The target was large ribosomal subunit protein uL24 from Clostridioides difficile: MRVKKGDTVVVIAGKDKGKKGSVLKVYPKTSKVLVEGVNVITKHQKPSAMNQQGGIINKEAPIHISNVMPFDPETGKGVRVRYEVKDGNKVRVSAKSGKEL

The starting design was a 92-residue helical minibinder: SEIKRRLGKEIKRLMKEAKKIVKKYFVPPKSEEQKFYKELAKELYKYINKNSFQNVWGVIDDIREYFDEEEHRELYKKATELDNVIKEYLKQ

The site on the target comprised its N-terminal Met1 and Arg2, a patch formed by Pro28, Ser31 and His64 to Asn67, and a largely β-stranded segment from Arg80 to Lys90. Binder helix 2 lay against the patch and reached Arg2, while helix 3 ran from the strands past the N-terminus to Pro28. All structures and binding outcomes described here were computed, and none was measured. Each variant was made from the best design so far, termed the parent, and compared with it.

N55D seemed to diminish predicted affinity. Asn55, in binder helix 3, had hydrogen-bonded to the backbone of target Tyr83, and the variant could not be placed reliably on the target. Aspartate lacks the amide donor of asparagine, which may have cost it this bond.

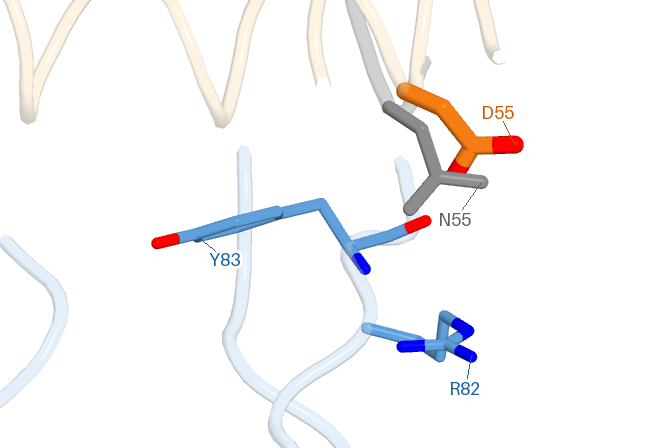
N55D beside target Arg82 and Tyr83, with the old side chain in gray, the new one in orange and target residues in blue. In every panel, a dashed line is a polar contact in that particular model; some don't hold up in repeat predictions, and the text doesn't count them.

Against the target, the F53Y variant was predicted to perform worse than the parent. Binder Phe53, in helix 3, had made no consistent contact, and the variant had no well-defined pose. The contacts did not explain the cost of the added hydroxyl.

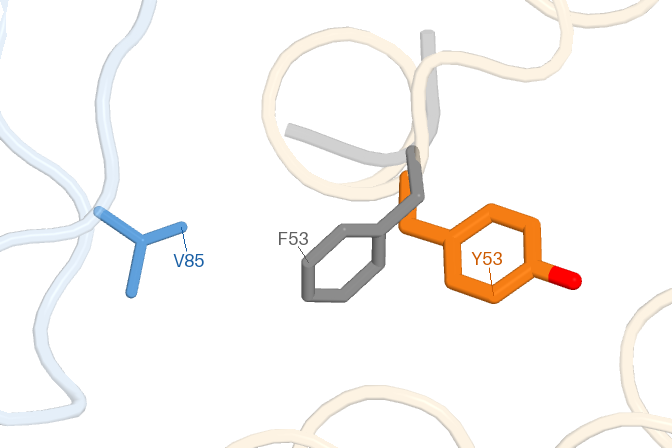
F53Y near target Val85.

E33Q, F36H and W57Q together left the design a weaker predicted binder, with an uncertain pose. In helix 2, binder Glu33 had only grazed target His64, whereas Phe36 had rested against target Ser31, His64, Ile65 and Ser66. Binder Trp57, in helix 3, had covered target Val85, Gly88 and Lys90. Making both aromatic positions more polar probably weakened packing, although the individual effects were not separable.

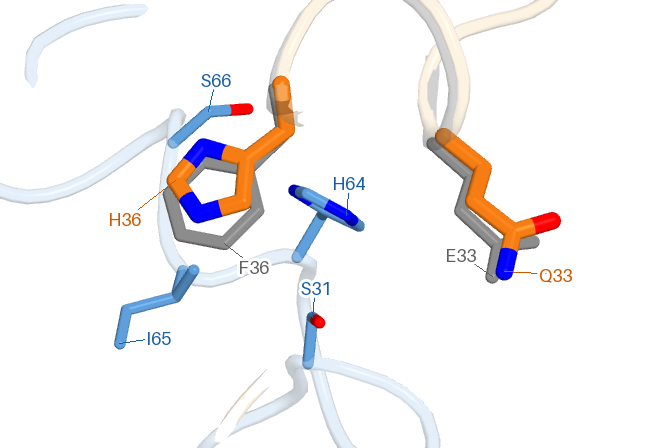
F36H and E33Q with target Ser31, His64, Ile65 and Ser66.

L90Y appeared to enhance predicted affinity greatly and was carried forward. Leu90, in binder helix 4, had scarcely reached target Val85, whereas tyrosine packed against it, suggesting that the longer aromatic side chain closed a gap. Elsewhere, binder Asp62 gained contact with target Met1 and binder Tyr66 with target Val26, while binder Asp61 lost its hydrogen bond to the Met1 backbone.

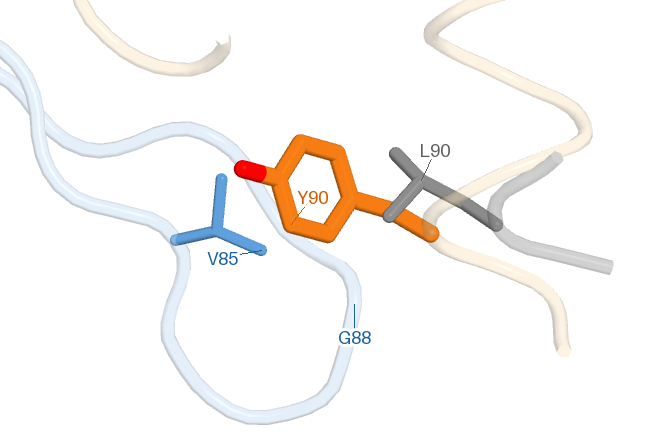
L90Y with target Val85 and Gly88.

The W57L variant performed far worse than its parent in the predictions. Binder Trp57 had packed against target Val85 and Lys90 and made a backbone hydrogen bond to the latter. No dependable pose emerged with leucine, suggesting that hydrophobicity could not substitute for the broad indole ring.

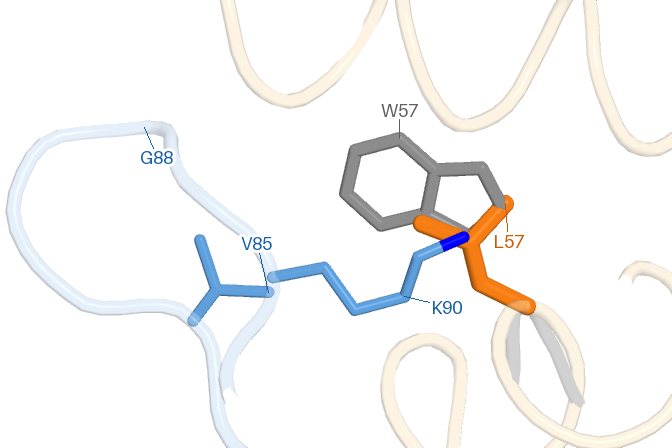
W57L with target Val85, Gly88 and Lys90.

E39H, K46F and Q54Y left the design a much weaker predicted binder, without a settled pose. In helix 2, binder Glu39 had brushed target Ser66, and binder Lys46 had sat near the like charges of target Arg80 and Arg82. Binder Gln54, in helix 3, had contacted target Glu84 and Val85 and hydrogen-bonded to the Val85 backbone. Any relief of charge repulsion was apparently outweighed, perhaps because tyrosine crowded the strand.

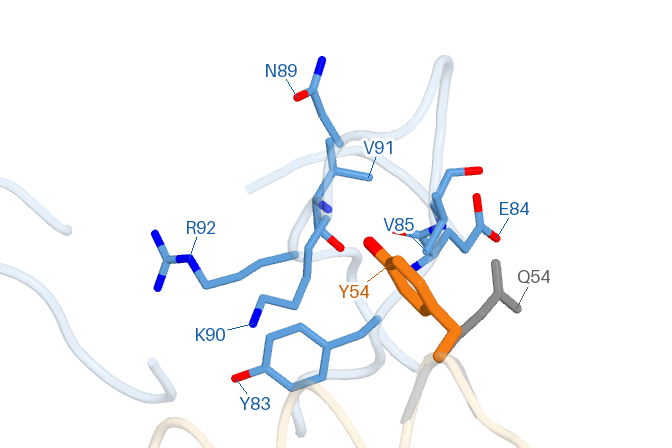
Q54Y with target Tyr83 to Val85 and Asn89 to Arg92.

Y66K seemed to diminish modelled affinity sharply. Tyr66, in binder helix 3, had nestled among target Val26, Pro28, Ser31 and Ile65, but lysine made no lasting contact. The pose shifted, and binder Glu32 and Phe36 both lost their packing against target His64. A flexible, charged side chain was probably a poor match for this mostly nonpolar patch.

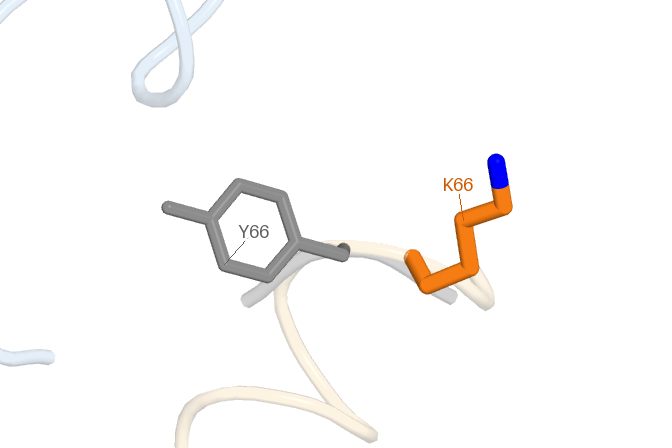
Y66K, with the parent binder laid onto the variant's pose.

Against the target, the variant combining Y47A, G58V and D62Y was predicted to perform far worse than the parent. Binder Tyr47, in helix 2, had hydrogen-bonded to target Arg82. In helix 3, binder Gly58 had lightly touched target Met1, Tyr83 and Lys90, while binder Asp62 had contacted target Met1 and Arg2 and hydrogen-bonded to the Arg2 backbone. The variant had no reliable pose, which could reflect lost hydrogen bonds, added bulk or both.

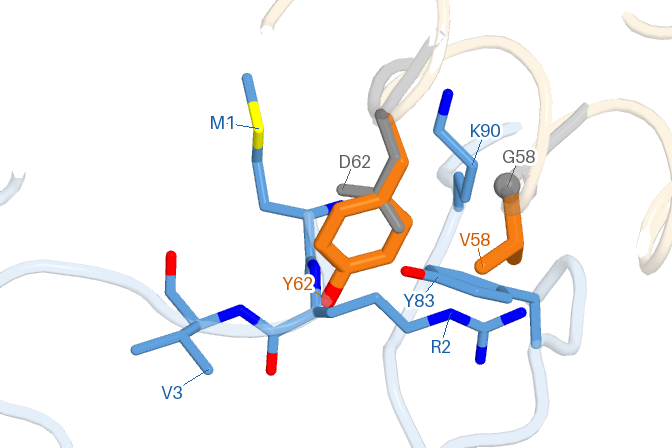
D62Y and G58V with target Met1, Arg2, Tyr83 and Lys90.

Y47Q alone left the design a much weaker predicted binder, again with an unresolved pose. Glutamine can form hydrogen bonds, but it may lack the reach and rigidity that let binder Tyr47 engage target Arg82.

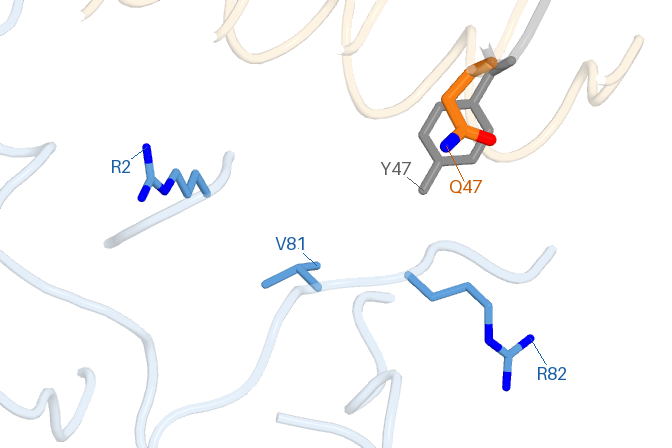
Y47Q with target Arg2, Val81 and Arg82.

Q54V appeared to enhance computed affinity greatly, and this variant became the parent. Valine gave up the glutamine's hydrogen bond to the backbone of target Val85, but kept packing against Glu84 and Val85 and added target Tyr83. Binder Trp57 lost its contact with Val85. A compact nonpolar side chain seemingly fitted the strand well enough to outweigh both losses.

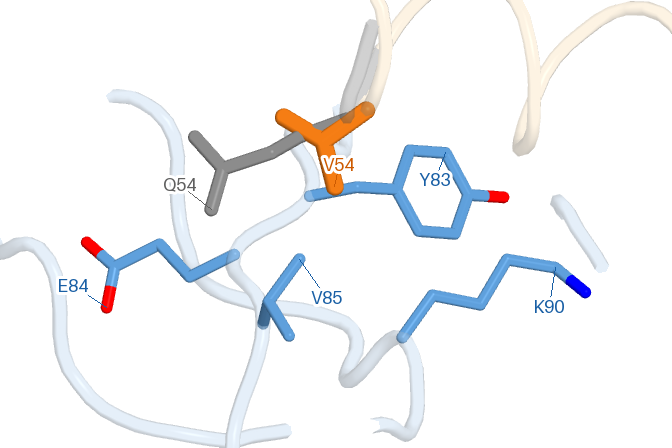
Q54V with target Tyr83, Glu84, Val85 and Lys90.

The variant carrying L40W, W57T and D61M was modelled to perform far worse than the parent. Binder Leu40, in helix 2, had made only glancing contact with target Arg2. Binder Trp57 had lain against target Asn89 and Lys90, and binder Asp61 had contacted target Met1 and Lys90, forming a salt bridge with the latter. No clear pose was obtained. Removing both the ring and the charge beside Lys90 was a plausible cause, though bulk at position 40 may have contributed.

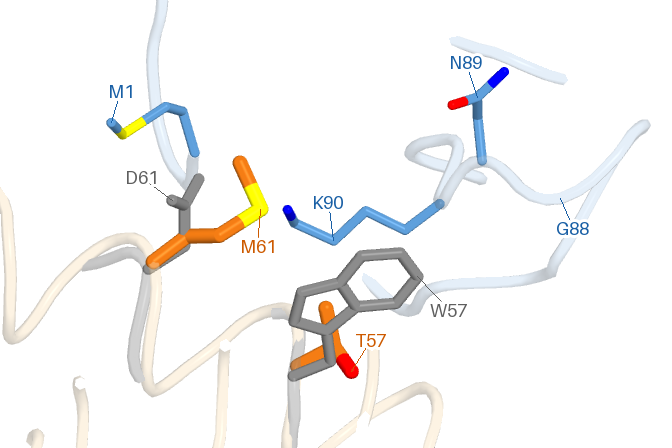
D61M and W57T with target Met1, Gly88, Asn89 and Lys90.

Y37K, E43D and Y66F left the design a stronger predicted binder, and all were retained. In helix 2, binder Lys37 just reached target Ser31, whereas tyrosine had made no steady contact, and the salt bridge from binder position 43 moved from target Arg2 to Arg80. Binder Phe66 kept the packing against target Val26, Pro28, Ser31 and Ile65, suggesting that the hydroxyl was dispensable. Binder Asp61 stopped packing against target Lys90 but kept the salt bridge. The gain could not be assigned to any one substitution.

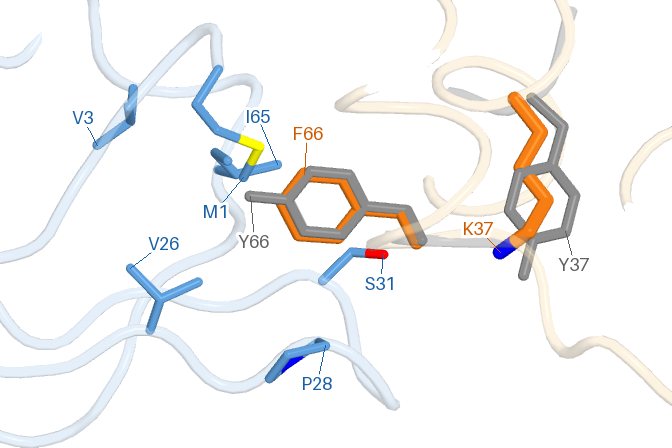
Y66F and Y37K with target Val26, Pro28, Ser31 and Ile65.

W57K seemed to diminish predicted affinity severely. Binder Trp57 had packed against target Asn89 and Lys90, whereas lysine only skimmed Lys90, and binder Asp61 and Glu65 both lost their packing against target Met1. The missing ring surface probably mattered, and repulsion between the lysines may have added to the cost.

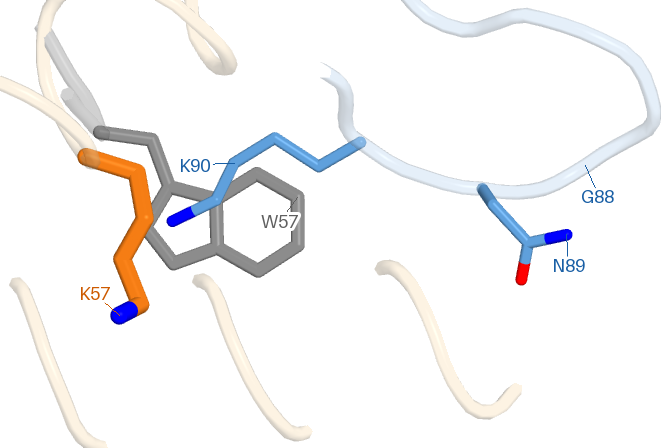
W57K with target Gly88, Asn89 and Lys90.

Against the target, the variant with E32H, V54W and G58F was predicted to perform far worse than the parent. Binder Glu32, in helix 2, had leaned on target His64, while binder Val54 and Gly58 had faced the strands around target Tyr83. The variant could not be positioned with confidence, possibly because two large rings held helix 3 away from the target.

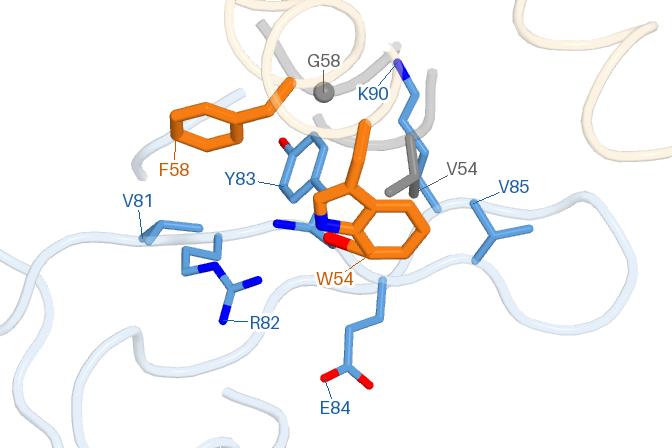
V54W and G58F with target Val81 to Val85 and Lys90.

W57Y left the design a much weaker predicted binder. Tyrosine still packed against target Lys90 and made a backbone hydrogen bond to it, but lost the tryptophan's contact with target Asn89. As with leucine and lysine, the result suggested that the size and shape of the indole mattered.

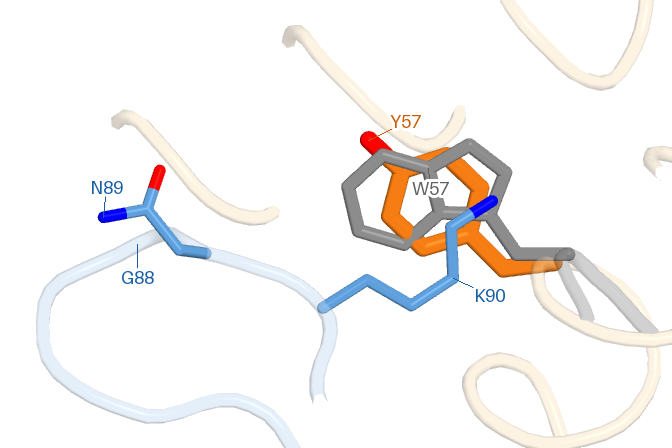
W57Y with target Gly88, Asn89 and Lys90.

V54N, G58L and D61F together appeared to diminish computed affinity greatly, and no trustworthy pose resulted. They put a polar group where binder Val54 had packed against target Tyr83 to Val85, added bulk at binder Gly58, and removed the charge that paired binder Asp61 with target Lys90. Any of these could have been responsible.

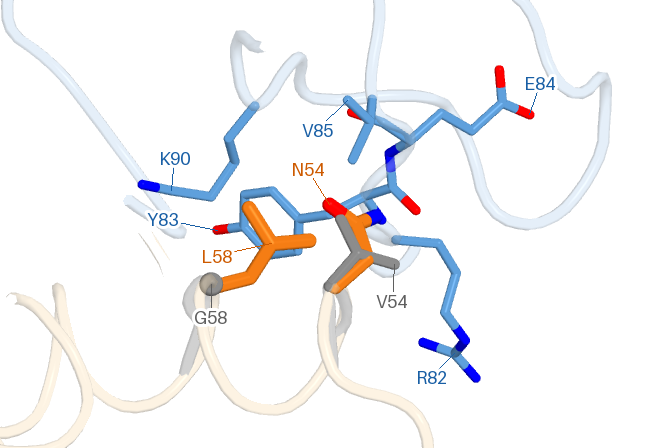
V54N and G58L with target Arg82 to Val85 and Lys90.

The best design overall carried Y37K, E43D, Q54V, Y66F and L90Y, had a confidently modelled interface, and was predicted to bind far better than the starting design: SEIKRRLGKEIKRLMKEAKKIVKKYFVPPKSEEQKFKKELAKDLYKYINKNSFVNVWGVIDDIREFFDEEEHRELYKKATELDNVIKEYYKQ

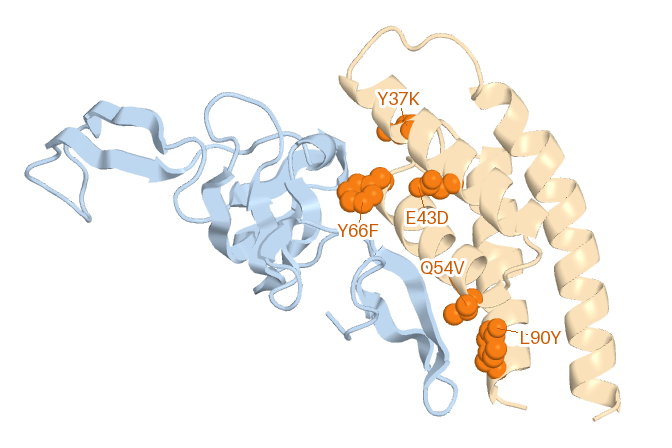
The final complex, with the target in pale blue, the binder in pale orange and side chains that differ from the start as orange spheres.

Along the target's strands, the predictions favored a compact nonpolar residue, valine, at binder position 54, tryptophan at 57 against target Asn89 and Lys90, and tyrosine at 90 against target Val85 and Gly88. Over the patch around target Ile65, they favored an aromatic ring at binder position 66 and, less certainly, at 36. Single substitutions also supported binder Tyr47 and Asn55 as hydrogen-bond partners for target Arg82 and the Tyr83 backbone. Aspartates at binder positions 43, 61 and 62 engaged target Arg80, Lys90 and the N-terminus, respectively, although none was tested alone.

The predictions disfavored smaller side chains at binder position 57, lysine at 66 and tyrosine at 53. They also argued for keeping binder Gly58 and avoiding large rings at 54, though that evidence came only from combined substitutions.